Interviewer: The target is human myosin phosphatase Rho-interacting protein (MPRIP), represented by this sequence: KPIYGGWLLLAPDGTDFDNPVHRSRKWQRRFFILYEHGLLRYALDEMPTTLPQGTINMNQCTDVVDGEGRTGQKFSLCILTPEKEHFIRAETKEIVSGWLEMLMVYPR

The starting binder is a 124-residue nanobody: EVQLVESGGGLVQPGGSLRLSCAASGFEFSDWTMAWYRQAPGKGRELVARIYSGGSTYYADSVKGRFTISRDNAKNTLYLQMNSLRPEDTAVYYCAAKLWRGMIDWTEDAYDYWGQGTLVTVSS

Structure prediction before any mutation:
């Protein structure tokens, strides 16, 4: 059951912000849906049945932290999982704050 | 300033066709879910068709096979092609826009912006 959603920018998989070439990569606009059971999925449009481009299992998430220091971008978050780091960015402080509030309940 | 302006309504014979347009401005049209609603005299407003930002559609049972919703994101315009019109299609037709964000209620009927409507009359 979806409980939260919205458009966000997602850094491309494998982006290393310490690598200057990677810092110029274009962030990908994705529609994110957070489900009640902790699945965070993202897709190319807002329809729930659209094939997702990817998912993040928030139940495996180890931390959600401010992303500005790593990404150089305001209103960004880093979602840490054992497998990889995910970087998302919102358009406004209000939007990123709402996402942080929803996501920060998961890390252990 | 957000504006939704419908056009294309009029008087048409049963079995006839009309094409409605809704010109949108003041927001990023391509990110929004768009819909047509209608309201017959003395009745509540009802969903006719919905089109998501990626082009996927939903239709009320009463119009399936007769009406086609479409969008042209380059022109910020929503369309409704109405074929095989019946007297019960007589209503004021409204354009509506919604951006899905935050807490999601998939049963909601709350759209963020609405047009003023265009009248469609189907009569002999």
């Amino acid at each position: 059951k979806p409980i939260y959603g919205g458009w966000l920018l997602l850094a491309p998989d494998g982006t290393d912000f310490d690598n200057p070439v990677h810092r110029s990569r274009k962030w990908q606009r994705r529609f994110f849906i957070l489900y009640e059971h902790g699945l965070l999925r993202y897709a190319l449009d807002e329809m729930p049945t659209t094939l997702p481009q990817g998912t993040i299992n928030m139940n495996q998430c180890t931390d959600v932290v401010d992303g500005e220091g790593r990404t150089g971008q305001k209103f960004s978050l880093c979602i840490l999982t054992p497998e990889k780091e995910h970087f998302i960015r919102a358009e406004t402080k209000e939007i990123v704050s709402g996402w942080l509030e929803m996501l920060m309940v998961y890390p252990r | 300033e957000v504006q939704l302006v419908e056009s294309g309504g009029g008087l048409v014979q049963p079995g006839g066709s009309l094409r409605l347009s809704c010109a949108a401005s003041g927001f990023e049209f391509s990110d929004w879910t768009m819909a047509w609603y209608r309201q017959a005299p003395g009745k509540g407003r009802e969903l006719v068709a919905r089109i998501y930002s990626g082009g996927s559609t939903y239709y009320a049972d009463s119009v399936k096979g007769r009406f086609t919703i479409s969008r042209d994101n380059a022109k910020n315009t929503l369309y409704l092609q109405m074929n095989s019109l019946r007297p019960e299609d007589t209503a004021v037709y409204y354009c509506a826009a919604k951006l899905w964000r935050g807490m999601i209620d998939w049963t909601e009927d709350a759209y963020d912006y609405w047009g003023q409507g265009t009248l469609v009359t189907v009569s002999s």

Where is the site?

Designer: It spans the target's strand residues Ile3 to Trp7, Arg29, Phe31 and Ile33, loop residues Pro2, Leu44 to Pro48 and Glu91, and helical Ile95 and Met102. Numbering runs sequentially along each chain, with no antibody scheme. All structures and outcomes here are computed predictions, not experimental findings. Each mutant is compared with the reference, the best design so far. Initially that is the starting nanobody, whose placement on the target is uncertain.

Interviewer: Does changing the binder's glutamate 28 to glutamine weaken or strengthen its predicted grip?

Designer: Neither, it is essentially unchanged, so the reference stays. Gln28, in CDR1, only grazes the target's Glu91. Removing the negative charge here seems insufficient to help.

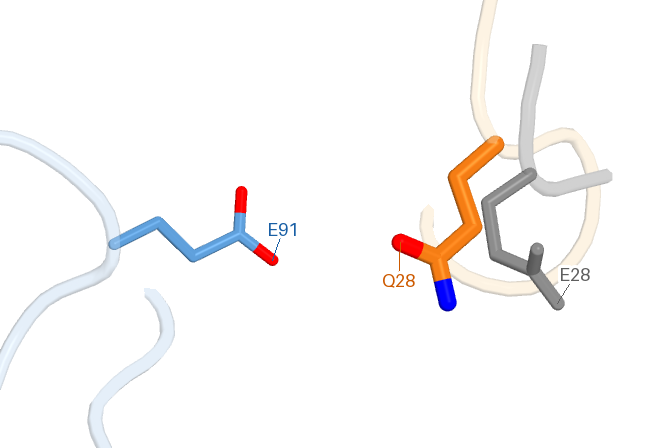
Binder glutamate 28 to glutamine, with the old side chain gray, the new one orange and target Glu91 blue. Each close-up shows one of several predicted models, with close polar atoms joined by dashes; the description keeps to bonds found in a majority of the models.

Interviewer: True or false: glutamate 28 to arginine would boost predicted affinity.

Designer: True, it rises greatly, and this becomes the reference. Arg28 forms a salt bridge with the target's Glu91 and rests against its Arg29, despite their like charges. The long, positive side chain plausibly supplies an attraction to Glu91 that neither glutamate nor glutamine can.

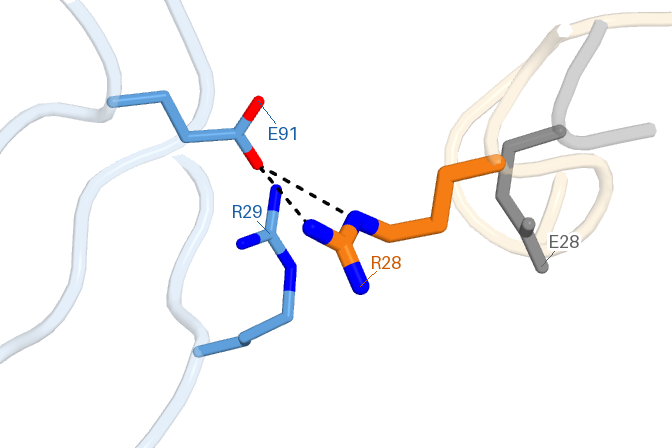
Binder glutamate 28 to arginine, with target Arg29 and Glu91.

Interviewer: Would the nanobody bind better or worse with tyrosine 52 to phenylalanine plus glycine 102 to histidine?

Designer: Far worse, by prediction, with no reliable placement. In the reference, Tyr52 in CDR2 lies against target Glu46 and Met47, while Gly102 in CDR3 hydrogen-bonds to target Gly5, backbone to backbone. Such a close approach may leave no room for histidine, but the lost tyrosine hydroxyl could also matter.

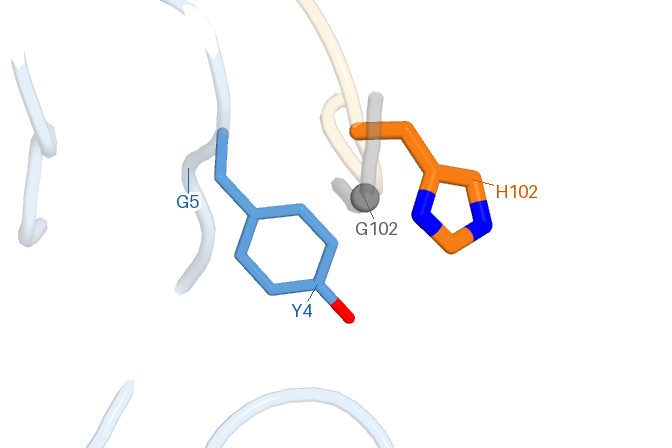
Binder glycine 102 to histidine, with target Tyr4 and Gly5.

Interviewer: Do serine 56 to tryptophan and tryptophan 106 to tyrosine together leave affinity intact?

Designer: No, predicted affinity drops sharply. The reference sets Ser56 of CDR2 against target Met47, and Trp106 of CDR3 against target Pro2, Ile33, Glu46 and Pro48. The mutant has no dependable binding geometry. Added bulk at 56 or a smaller ring at 106 could be responsible.

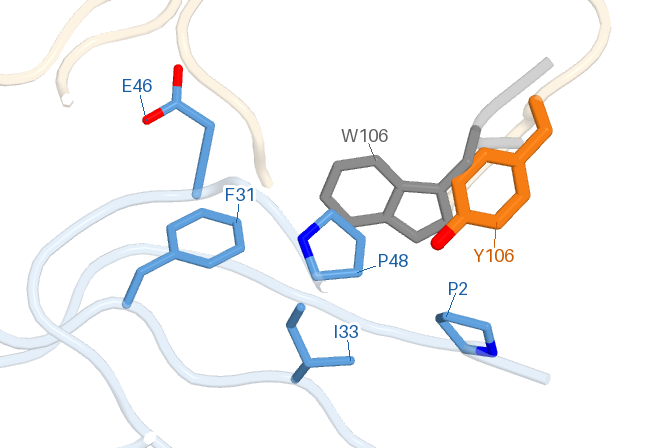
Binder tryptophan 106 to tyrosine, with target Pro2, Phe31, Ile33, Glu46 and Pro48.

Interviewer: Is the mutant with tyrosine 52 to asparagine and tryptophan 106 to phenylalanine worse at binding than the reference?

Designer: Yes, it is predicted to be much worse, and its position becomes uncertain. Both substitutions shrink side chains that meet the target's loop around Glu46. Lost packing is a reasonable guess, though I cannot divide the blame.

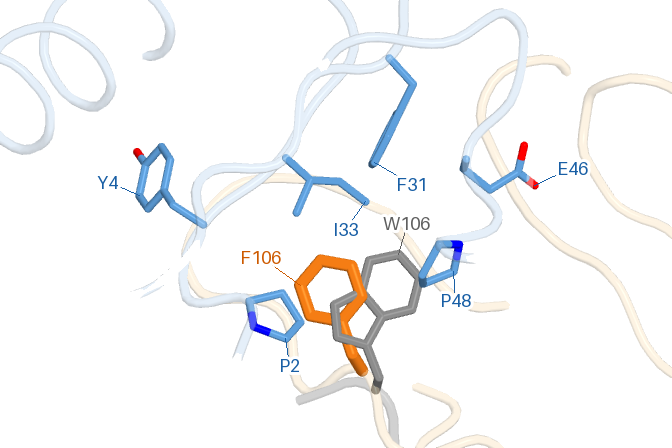
Binder tryptophan 106 to phenylalanine, with target Pro2, Tyr4, Phe31, Ile33, Glu46 and Pro48.

Interviewer: Does methionine 103 to arginine, paired with tryptophan 106 to tyrosine, loosen or tighten the modelled grip?

Designer: It tightens it, and both enter the reference. In CDR3, Arg103 lies against target Tyr4 and Met102, as methionine does. Tyr106 keeps the packing with target Pro2, Ile33 and Pro48, and trades packing against Glu46 for a hydrogen bond to its backbone. Elsewhere, binder Thr33 gains a backbone hydrogen bond with Glu46, while binder Ile104 meets target Pro2 and bonds backbone to backbone with target Ile3.

Neither substitution earns the credit alone. Still, tyrosine is evidently acceptable at 106, which casts suspicion on tryptophan at 56 in the earlier pair.

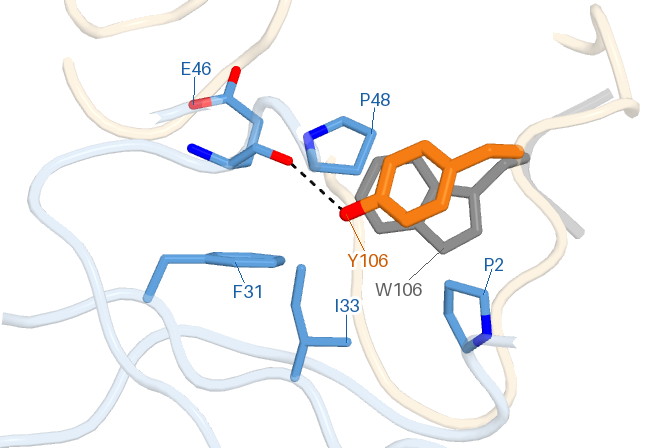
Binder tryptophan 106 to tyrosine, with target Pro2, Phe31, Ile33, Glu46 and Pro48.

Interviewer: True or false: aspartate 31 to tryptophan with tryptophan 100 to aspartate would raise affinity.

Designer: False; computed affinity falls steeply, and no convincing arrangement remains. In the reference, Asp31 of CDR1 forms a salt bridge with target Arg29, and meets target Trp7 through packing and a backbone hydrogen bond. Trp100 of CDR3 leans on target Phe31 and Glu46. The pair removes an acid beside a positive residue and introduces one near a negative residue, so either could hurt.

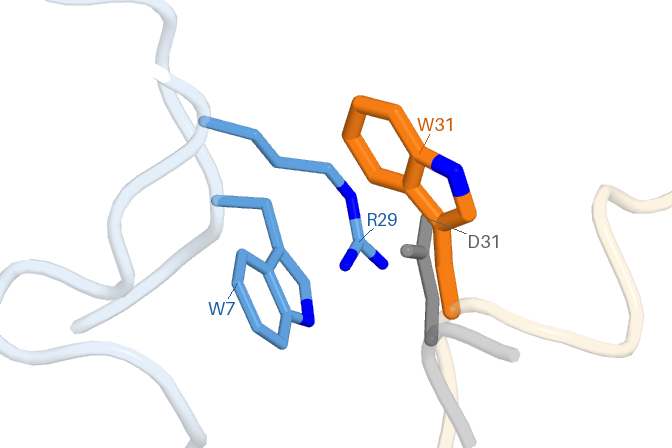
Binder aspartate 31 to tryptophan, with target Trp7 and Arg29.

Interviewer: Is affinity preserved after arginine 103 to methionine and isoleucine 104 to phenylalanine?

Designer: No, a large drop is expected, and the binder cannot be placed with confidence. Reference Arg103 contacts target Tyr4 and Met102, while Ile104 fits against target Pro2, Tyr4 and Gly5 and bonds to the backbone of Ile3. An earlier reference accommodates methionine at 103, so I suspect the bulky ring at 104, although this mutant does not isolate it.

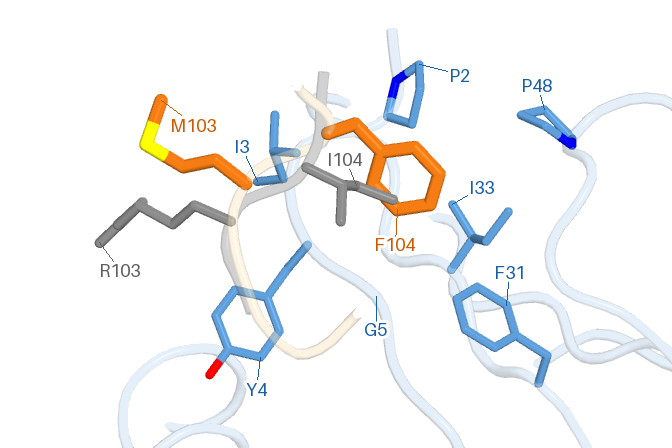
Binder isoleucine 104 to phenylalanine and arginine 103 to methionine, with target Pro2 through Gly5, Phe31, Ile33 and Pro48.

Interviewer: Is the mutant with tryptophan 32 to tyrosine and tryptophan 100 to tyrosine a poorer binder than the reference?

Designer: No, it is predicted to be better, and both carry forward. Tyr32 in CDR1 only brushes target Glu46, and Tyr100 sits against target Phe31 and Glu46, just as the tryptophans do. The backbone bond between binder Ile104 and target Ile3 is lost. These contacts do not explain the gain.

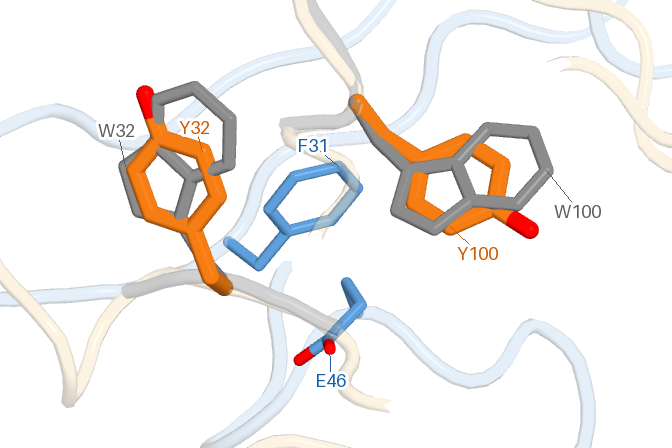
Binder tryptophan 100 to tyrosine and tryptophan 32 to tyrosine, with target Phe31 and Glu46.

Interviewer: Does aspartate 31 to isoleucine weaken or strengthen the predicted hold?

Designer: It weakens it greatly. Ile31 keeps the packing and backbone hydrogen bond with target Trp7 and touches target Arg29, but cannot form the salt bridge. Binder Ser53 gains contact with Trp7, and Ile104 with target Ile3 and Phe31. However, binder Thr33 and Gly54 lose their backbone hydrogen bonds to target Glu46 and Asp45, and Ser56 leaves target Met47. I infer that the acid helps anchor the wider interface, and extra packing cannot replace it.

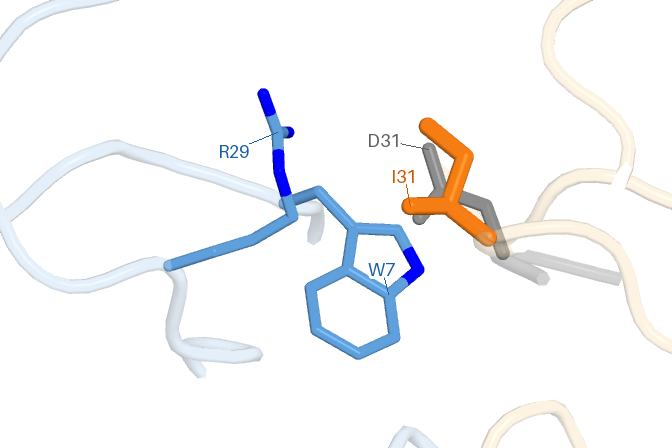
Binder aspartate 31 to isoleucine, with target Trp7 and Arg29.

Interviewer: True or false: tyrosine 32 to lysine would increase affinity.

Designer: False; modelled affinity plunges, and the complex becomes ill-defined. Tyr32 makes only glancing contact with target Glu46, which cannot account for that. Since tryptophan and tyrosine are both tolerated, an aromatic ring may support the binder's own loops.

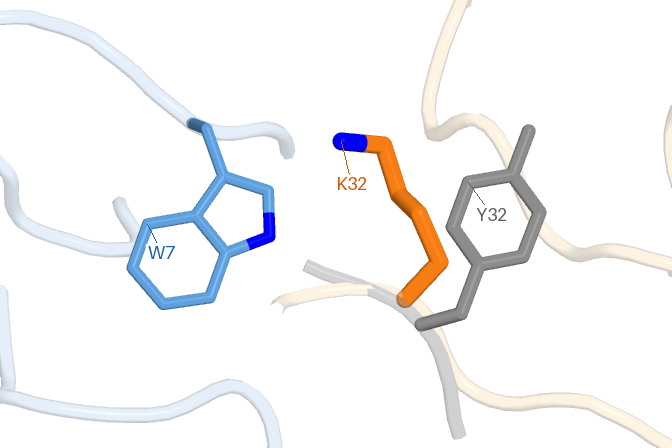
Binder tyrosine 32 to lysine, with target Trp7.

Interviewer: Would binding be better or worse after tyrosine 52 to arginine?

Designer: Much worse in the prediction, with no trustworthy placement. Arginine might look suited to the target's acidic Glu46, but Tyr52 offers a flat surface to both Glu46 and Met47. A flexible, charged chain probably replaces that poorly.

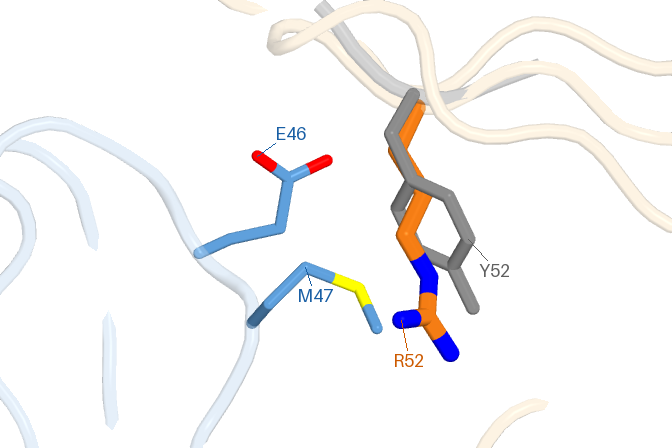
Binder tyrosine 52 to arginine, with target Glu46 and Met47 and the old binder laid onto the new pose.

Interviewer: Do glycine 54 to histidine and glycine 102 to glutamine leave affinity intact?

Designer: No, predicted affinity is far lower, and the binding mode is uncertain. Reference Gly54 in CDR2 makes a backbone hydrogen bond with target Asp45, and Gly102 pairs with target Gly5. Glycine allows close approaches and unusual backbone angles, which either substitution might disrupt.

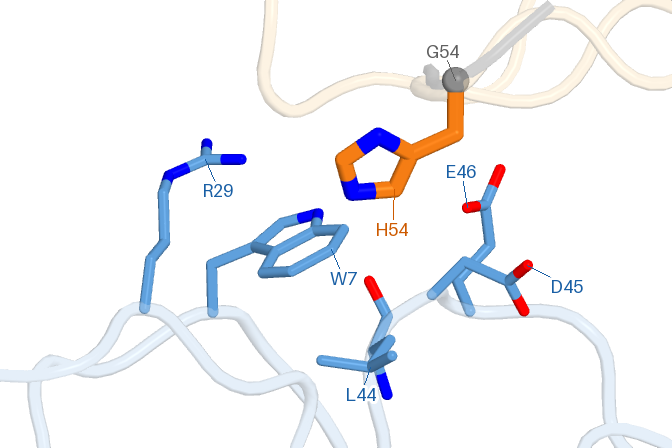
Binder glycine 54 to histidine, with target Trp7, Arg29 and Leu44 through Glu46, and the old binder superposed on the new pose.

Interviewer: Is the arginine 101 to lysine mutant worse at binding than the reference?

Designer: No, they are predicted to be comparable, so arginine stays. Arg101 in CDR3 rests on target Ile95, whereas lysine just skims target Gly5 and Gly6. The Ile95 contact appears dispensable, at least while a long, positive side chain remains.

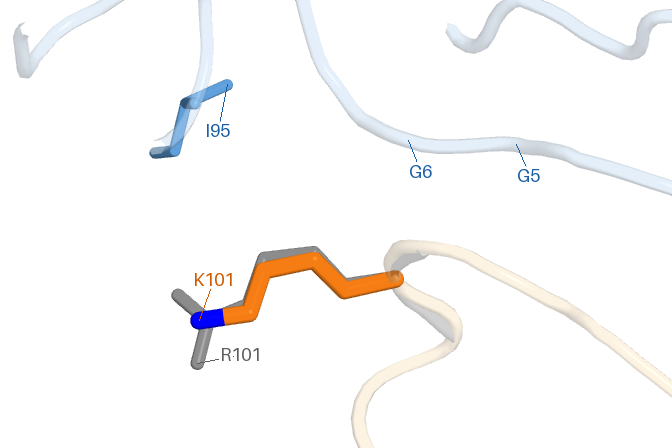
Binder arginine 101 to lysine, with target Gly5, Gly6 and Ile95.

Interviewer: Which design ranks best overall?

Designer: The one combining glutamate 28 to arginine, tryptophan 32 to tyrosine, tryptophan 100 to tyrosine, methionine 103 to arginine and tryptophan 106 to tyrosine. It has a confidently modelled interface and is predicted to bind far better than the start.

Its sequence is: EVQLVESGGGLVQPGGSLRLSCAASGFRFSDYTMAWYRQAPGKGRELVARIYSGGSTYYADSVKGRFTISRDNAKNTLYLQMNSLRPEDTAVYYCAAKLYRGRIDYTEDAYDYWGQGTLVTVSS

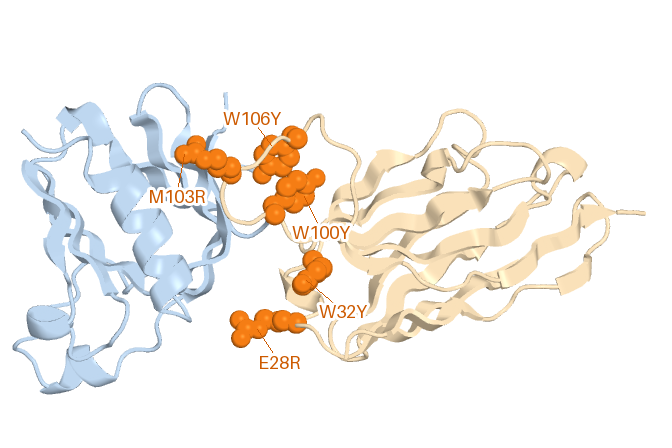
The whole final complex, with the target pale blue, the binder pale orange and side chains that differ from the start as orange spheres.

Interviewer: What does this target want from a binder?

Designer: The predictions favor complementary charges in CDR1, with Arg28 facing target Glu91 and Asp31 facing target Arg29. At the target's loop around Glu46, they favor packing from binder Tyr52 and small neighbours: Thr33, Ser53 and Gly54 for hydrogen bonds, and Ser56 against target Met47.

In CDR3, they favor Gly102 against the target's strand backbone, Ile104 beside it, and Tyr106 for combined packing and hydrogen bonding. Arg103 and Tyr106 are supported as a pair, as are Tyr32 and Tyr100, while position 101 accepts arginine or lysine.

They argue against removing the binder's acid at 31 or exchanging its rings at 32 and 52 for positive chains. Bulk at 54, 56, 102 or 104 and an acid at 100 also look risky, though that evidence comes only from paired substitutions.